Biochemist: The target is the enzyme 2-phospho-L-lactate guanylyltransferase, and the binder is an 89-residue helical minibinder.

Target sequence: MNTPGHGGTPAILVMAKAPRPGTVKTRLHPLLDPQRCAELQAELIRHTMQLTTSHTPRAYLAYAPADGEDTLGTAVPAGVRLLLQRGEDLGQRLAAAVTDAFTDGARPLLVIGTDAPTLTAGHLTAAFTTLEDNDVALGPALDGGYYLIGLRAPHTSLFDLAPDMWSTDRVLTATRALGEGLNTGLLPPLRDLDTPEDAAALLPDPALPPQIAALLQPVESP

Starting binder sequence: MKEFYEKFYAVFNEVAEKDPELDLDILEKKMKEALAEYGDYAETYIDTMREFLEILKARGEGFKEQAIKQFKQFMKAYRAILEAEEAAQ

Predicted complex (target, then binder):
């Protein structure tokens, strides 16, 4: 039984794939070779972790694969709690990581990825504020998923989508349907950085971090 | 971005004030017209809003009241983002 003002520590859980060339950001290969895509992923992780640790004292990074921990290196600030992702699909991995965080005393919990680089401290604050009056907070991604899901309690049934659903533009809608009995608040949508079209749309956005913008620029000789 | 959300807010309120049923086809059409200059961002946002409101409508009675409540919660979140961004300037 959880009552307001008594349970847990507000926390943020980041889900990330280790930055290995050829395994991340592959839809950007028309613009960036595999090594640069890995550098982009590493910077996305670093930026996201810096944002989360600056916002909350309780932060988790759920990473995959198991042998990718070494590639995380300096991208992970001191004090971040590392979790190995467990499960055969994204839903199982989310459910396991969320359960681990709540069992460790996180409450409420924000779950974010590393693919929405214009996410700011304002979005994190807004998500926590939304959870004061709602069971769930959802930040829609323009591709039909979400860049953020906030949970007042461990509602892991929200991740019980068919495995092939996770690759569709229906993830947000399906998640909302699973949570029909819960009060849900929406945050403003954000664009993920996955394709050359995303990069073009994000580059003029003043919220795009400069180091990420630099990794997206062509190299030119003076 | 402030202009986008202010236009979004104005259109939703206009339709809600004039239409006792909050007809989603009317709302979607007016949103698309008012926000056309925002391209893909507006299209995706309006589609997401429409799908979310369809879920509320399927619940039955109280749809318009629940839609207005959801809209107010969204604007509260947006305002919190603006305040945090202004404080960081």
């Amino acid at each position: 039984m959880n009552t307001p003002g008594h349970g847990g520590t507000p926390a943020i859980l980041v889900m990330a794939k280790a930055p290995r060339p050829g395994t991340v950001k592959t839809r950007l290969h028309p613009l960036l070779d595999p090594q640069r895509c890995a550098e982009l992923q590493a910077e996305l992780i670093r930026h996201t972790m810096q944002l989360t640790t600056s916002h909350t004292p309780r932060a988790y990074l759920a990473y995959a694969p198991a042998d990718g921990e070494d590639t995380l290196g300096t991208a992970v600030p001191a004090g971040v709690r590392l979790l190995l992702q467990r499960g055969e699909d994204l839903g199982q991995r989310l459910a396991a990581a969320v359960t681990d965080a709540f069992t460790d005393g996180a409450r409420p919990l924000l779950v974010i990825g590393t693919d929405a680089p214009t996410l700011t401290a304002g979005h994190l604050t807004a998500a926590f504020t939304t959870l004061e009056d709602n069971d769930v907070a959802l930040g829609p991604a323009l591709d039909g998923g979400y860049y953020l899901i906030g949970l007042r309690a461990p509602h892991t049934s929200l991740f019980d989508l068919a495995p092939d659903m996770w690759s569709t533009d229906r993830v947000l809608t399906a998640t909302r349907a699973l949570g029909e009995g819960l009060n849900t608040g929406l945050l403003p949508p954000l664009r993920d950085l996955d394709t050359p079209e995303d990069a073009a749309a994000l580059l003029p956005d003043p919220a795009l971090p400069p180091q990420i913008a630099a990794l997206l620029q062509p190299v030119e000789s003076p | 971005m402030k202009e986008f959300y202010e236009k979004f807010y104005a259109v939703f309120n206009e339709v809600a004030e004039k239409d006792p049923e909050l007809d989603l086809d009317i709302l979607e059409k007016k949103m698309k017209e008012a926000l056309a200059e925002y391209g893909d961002y507006a299209e995706t946002y309006i589609d997401t809003m429409r799908e979310f409101l369809e879920i509320l409508k399927a619940r039955g009675e109280g749809f318009k009241e629940q839609a207005i409540k959801q809209f107010k919660q969204f604007m509260k979140a947006y305002r919190a983002i603006l305040e945090a961004e202004e404080a960081a300037q």

What does the site look like?

Structural biologist: It includes a helical stretch of the target from G122 to D133, another around T173 and R176, and the strands and loops carrying P140 to L142 and E180 to R191. The binder meets it mainly with helices 3 and 4. Every structure and every effect on binding described here is computed, with none measured.

Biochemist: What does the first candidate, E51K, do?

Structural biologist: It leaves predicted binding about the same. E51, on binder helix 3, hydrogen-bonds to target T173, while lysine simply rests against that threonine. Neither the bond nor the negative charge seems essential, and the starting design remains the running best.

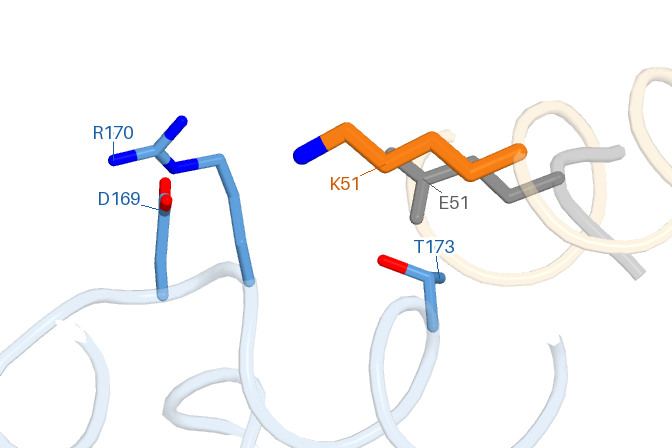
E51K beside target D169, R170 and T173, with the old side chain in gray, the new one in orange and target residues in blue. Throughout, dashed lines are the polar contacts of just the one model drawn; the description keeps to bonds found in a majority of the models.

Biochemist: And the same charge reversal on helix 4, E85K?

Structural biologist: Predicted binding is again essentially unchanged. Binder E85 only grazes target T120, and lysine finds no lasting partner, so the position appears peripheral. The change is not kept.

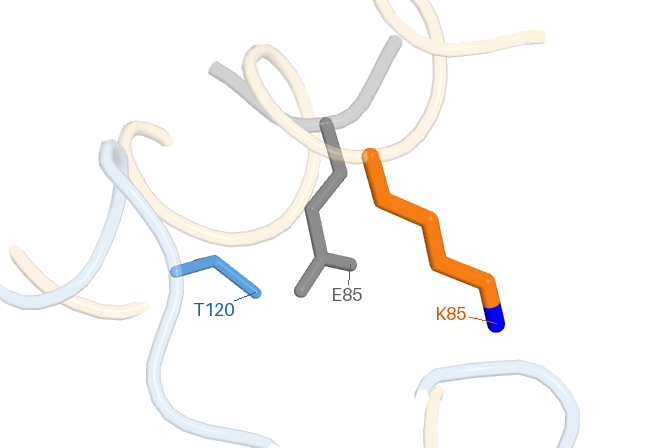
E85K shown with target T120.

Biochemist: How does A77I fare?

Structural biologist: It is a poorer predicted binder. A77, on binder helix 4, lies just within reach of target A126, T130, L186 and L187. With isoleucine the binder cannot be placed reliably, so there are no new contacts to interpret. The space may be too tight for a branched side chain, and alanine stays.

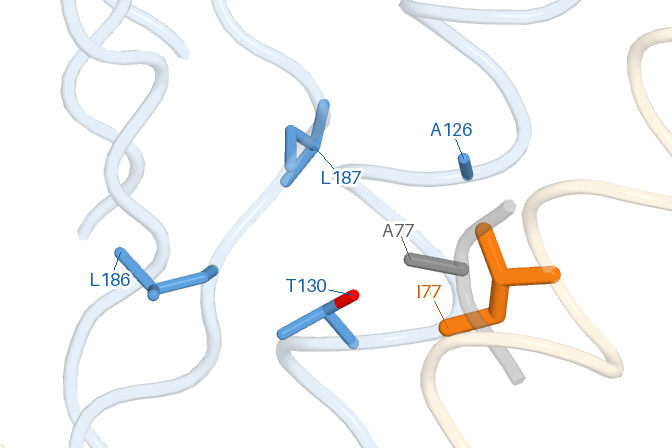
A77I among target A126, T130, L186 and L187.

Biochemist: What about F52E, from an aromatic ring to an acid?

Structural biologist: That gives a far better predicted binder. On binder helix 3, F52 lies against target R176, T184 and L186. Glutamate still touches L186 and forms a salt bridge with R176, which suggests that pairing with the arginine's charge is worth more than covering it with a ring. Elsewhere, binder T44 and Y78 gain contacts with target P189 and P188, respectively, while binder Y5 and A80 lose theirs with P188 and A126. This candidate becomes the running best.

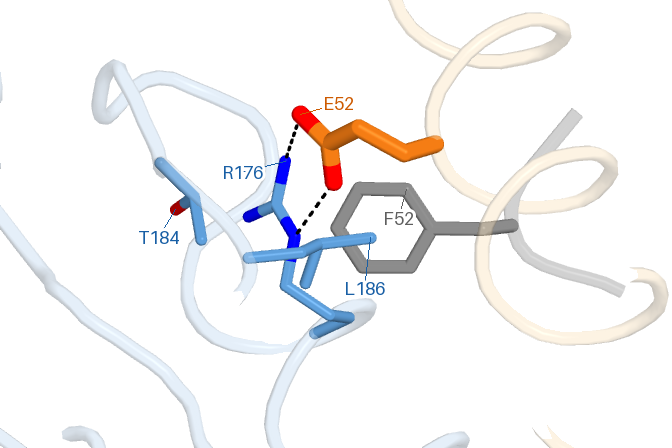
F52E with target R176, T184 and L186.

Biochemist: With E52 in place, what does I55K do?

Structural biologist: The result is a far poorer predicted binder. I55, a turn further along binder helix 3, leans on target R176 and E180. Lysine instead brings a positive charge close to R176, so repulsion and lost nonpolar packing are the likely costs. Binder E51 shifts from target T173 to a salt bridge with R176, and binder T48 loses target P140. Isoleucine is retained.

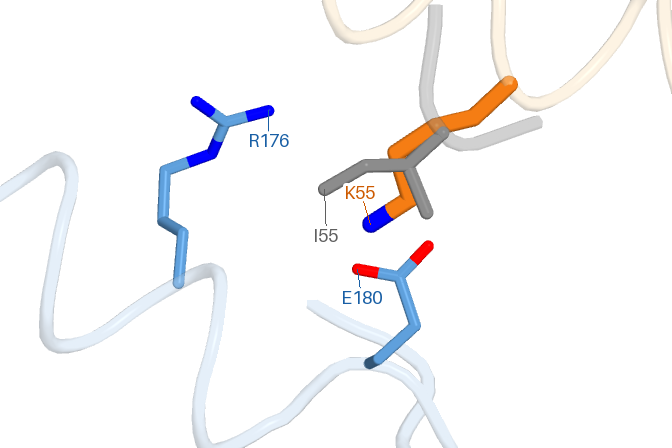
I55K beside target R176 and E180.

Biochemist: How does A80I compare with the running best?

Structural biologist: It is a much better predicted binder. A80, on binder helix 4, has no consistent target contact in the F52E design, whereas isoleucine reaches T125, A126 and T129 on the target helix. The larger nonpolar side chain probably fills a gap over their methyl groups. The running best now carries F52E/A80I.

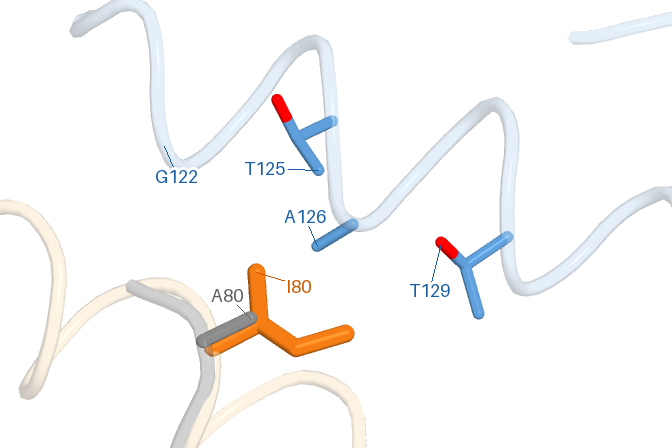
A80I with target G122, T125, A126 and T129.

Biochemist: And K76Y, a turn earlier on that helix?

Structural biologist: It is a comparable predicted binder. Binder K76 only brushes target T129, and tyrosine settles against it more fully. That extra contact brings no evident benefit, so lysine stays.

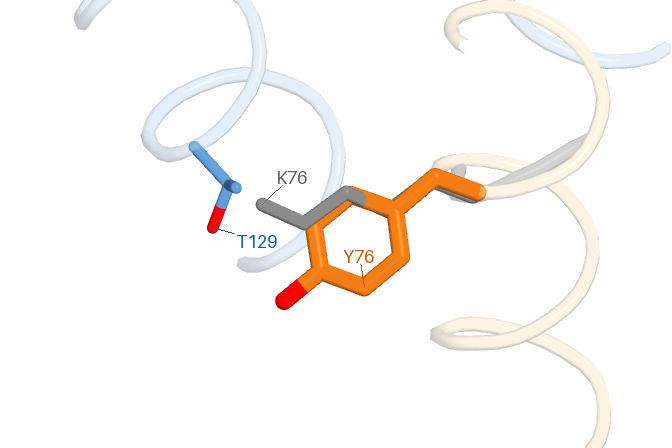
K76Y next to target T129.

Biochemist: What happens with R59M?

Structural biologist: This candidate is a far poorer predicted binder. R59, on binder helix 3, donates a hydrogen bond to the backbone of target E180, although it sits near the like charge of target R176. Methionine removes that repulsion but cannot donate the bond, and it hardly reaches E180. The bond appears to matter more, and the change is dropped.

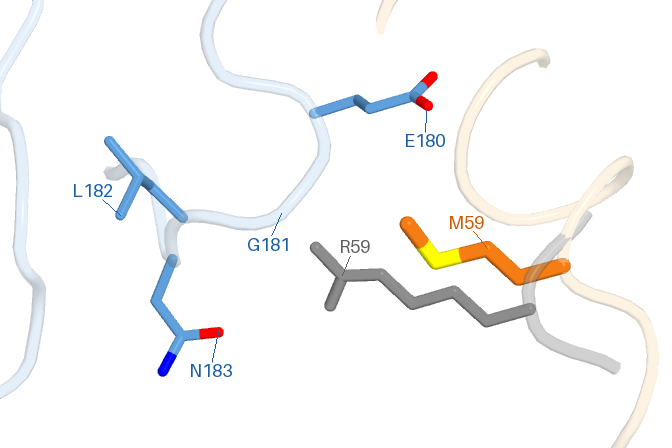
R59M with target E180, G181, L182 and N183.

Biochemist: And valine at the same position, R59V?

Structural biologist: That is also a poorer predicted binder than the running best, though by a smaller margin. Valine makes no sustained target contact, again consistent with a need for the backbone hydrogen bond. The contacts do not explain why it costs less than methionine. Arginine stays.

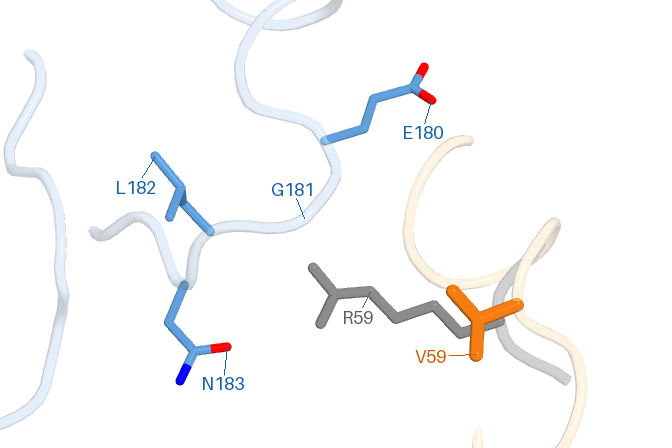
R59V with target E180, G181, L182 and N183.

Biochemist: What does I80Q do?

Structural biologist: It yields a poorer predicted binder. Glutamine on binder helix 4 keeps contact with target A126 and T129 and adds a hydrogen bond to T129, but loses T125. Contacts also shift elsewhere, with binder T44 losing target P189, for example. Together with the alanine result, this suggests that the position needs both bulk and nonpolar character. Isoleucine is kept.

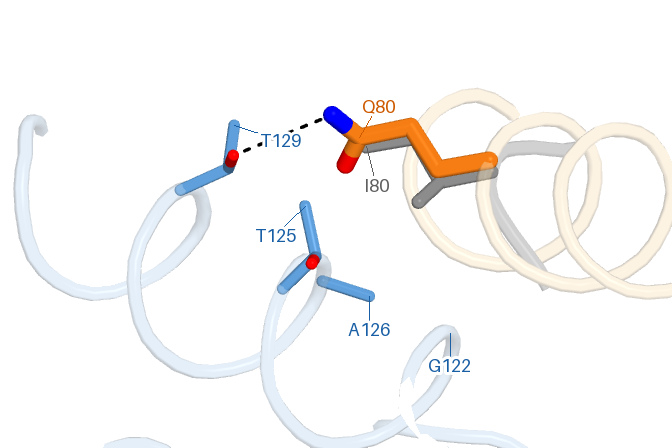
I80Q with target G122, T125, A126 and T129.

Biochemist: How about T44Y, on helix 3?

Structural biologist: It is a much poorer predicted binder. Binder T44 sits against target L142 and P189. Tyrosine reaches P140, A141 and L142 and hydrogen-bonds to the A141 backbone, but gives up P189. Binder T48 also loses target P140 and L186, and binder I55 loses target E180. The ring may win its own contacts by unseating the rest of the helix. It is not carried forward.

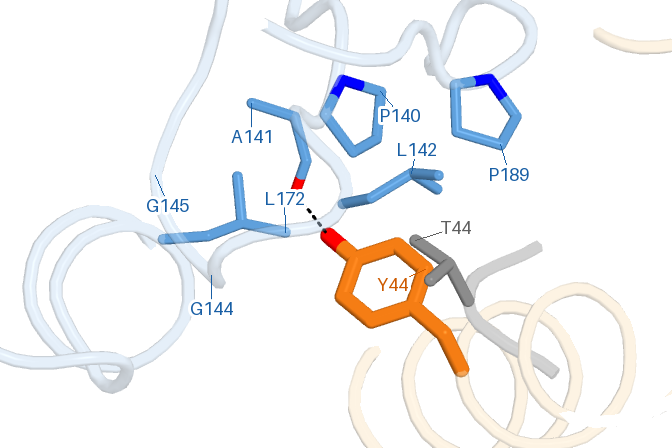
T44Y amid target residues including P140, A141, L142 and P189.

Biochemist: And T44K?

Structural biologist: Lysine too makes a far poorer predicted binder. It holds target L142 but loses P189, and binder T48 again loses target L186. Both longer replacements share those losses, so a compact side chain seems to suit this spot. Threonine remains.

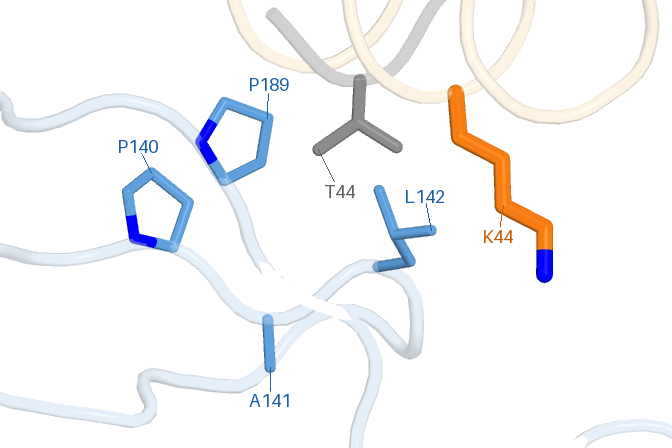
T44K with target P140, A141, L142 and P189.

Biochemist: What comes of I81M, one nonpolar residue for another?

Structural biologist: A poorer predicted binder. I81, on binder helix 4, touches target H123, A126 and P188, spanning a helix and a loop. Methionine keeps H123 and P188 but trades A126 for G122. The stiffer, branched isoleucine probably fits this junction more snugly, and the running best is unchanged.

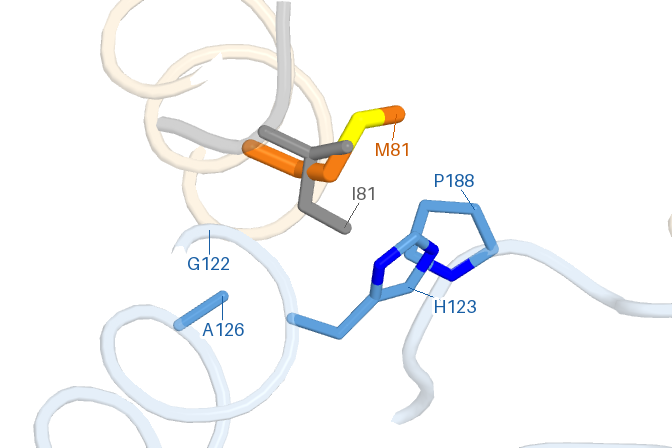
I81M among target G122, H123, A126 and P188.

Biochemist: What does Y45A do?

Structural biologist: It produces a better predicted binder. Y45, on binder helix 3, covers target P188 and P189, while alanine touches only P189. Meanwhile binder F74 gains target L187 and P188, and binder D40 forms a salt bridge with target R191, although binder T48 and E52 each lose some packing. Removing the ring may let neighboring residues settle closer. The change joins F52E/A80I in the running best.

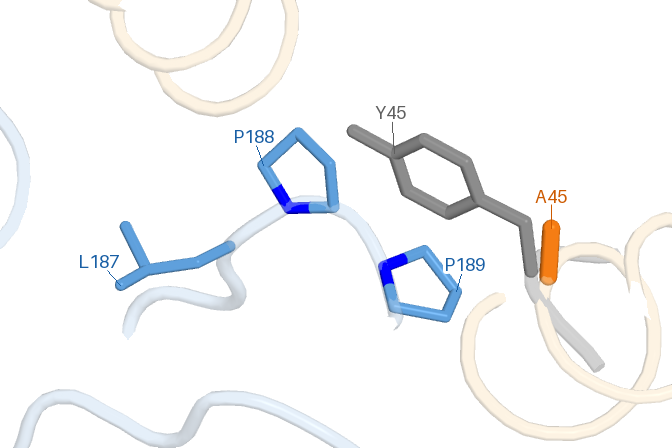
Y45A beside target L187, P188 and P189.

Biochemist: And Q73L?

Structural biologist: Predicted binding holds about level. Q73, on binder helix 4, skims target D133 and N134, and leucine only skims N134. Neither engages the target much, and glutamine stays.

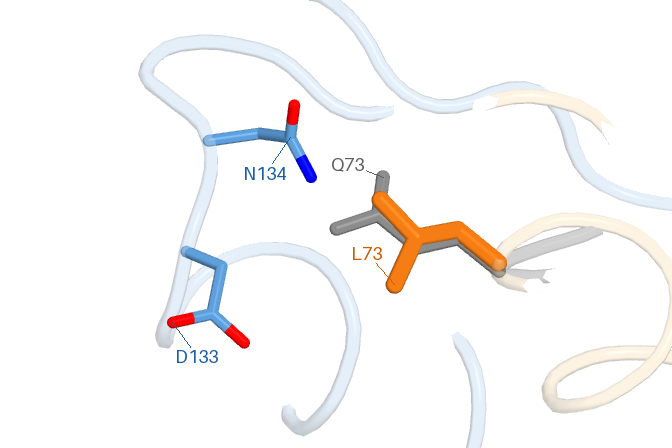
Q73L with target D133 and N134.

Biochemist: Which design ranks highest overall?

Structural biologist: The one carrying Y45A/F52E/A80I. It is a far better predicted binder than the start, and its interface is modelled with confidence.

Its sequence: MKEFYEKFYAVFNEVAEKDPELDLDILEKKMKEALAEYGDYAETAIDTMREELEILKARGEGFKEQAIKQFKQFMKAYRIILEAEEAAQ

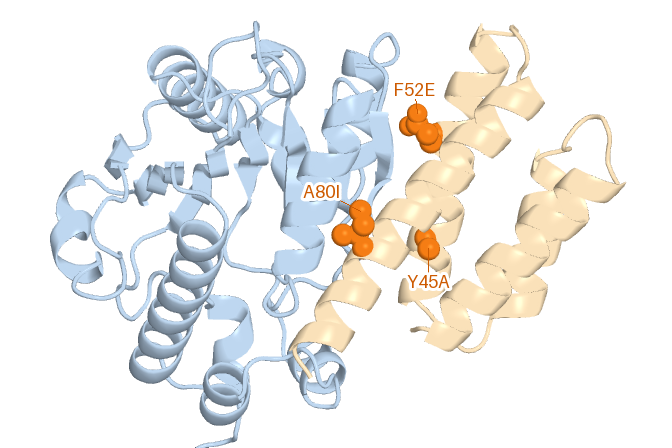
The whole final complex, with the target in pale blue, the binder in pale orange and the side chains of Y45A/F52E/A80I as orange spheres.

Biochemist: So what does this target want from a binder?

Structural biologist: On binder helix 3, the predictions favor glutamate at 52 to pair with target R176, nonpolar isoleucine at 55 beside that arginine, and arginine at 59 to hydrogen-bond to the backbone of target E180. They favor compact residues near target L142 and P189, with threonine at 44 and alanine at 45.

On binder helix 4, they favor branched nonpolar side chains at 80 and 81, against the target helix around A126, and a small residue at 77. Binder D40, T48, Q70, F74 and Y78 also contribute to the modelled interface, though no candidate tests them directly. Positions 51, 73, 76 and 85 each tolerate the one substitution tried.

The predictions argue against a positive charge at binder position 55, long side chains at 44, added bulk at 77, and nonpolar replacements at 59. They also disfavor exchanging isoleucine for polar glutamine at 80 or flexible methionine at 81.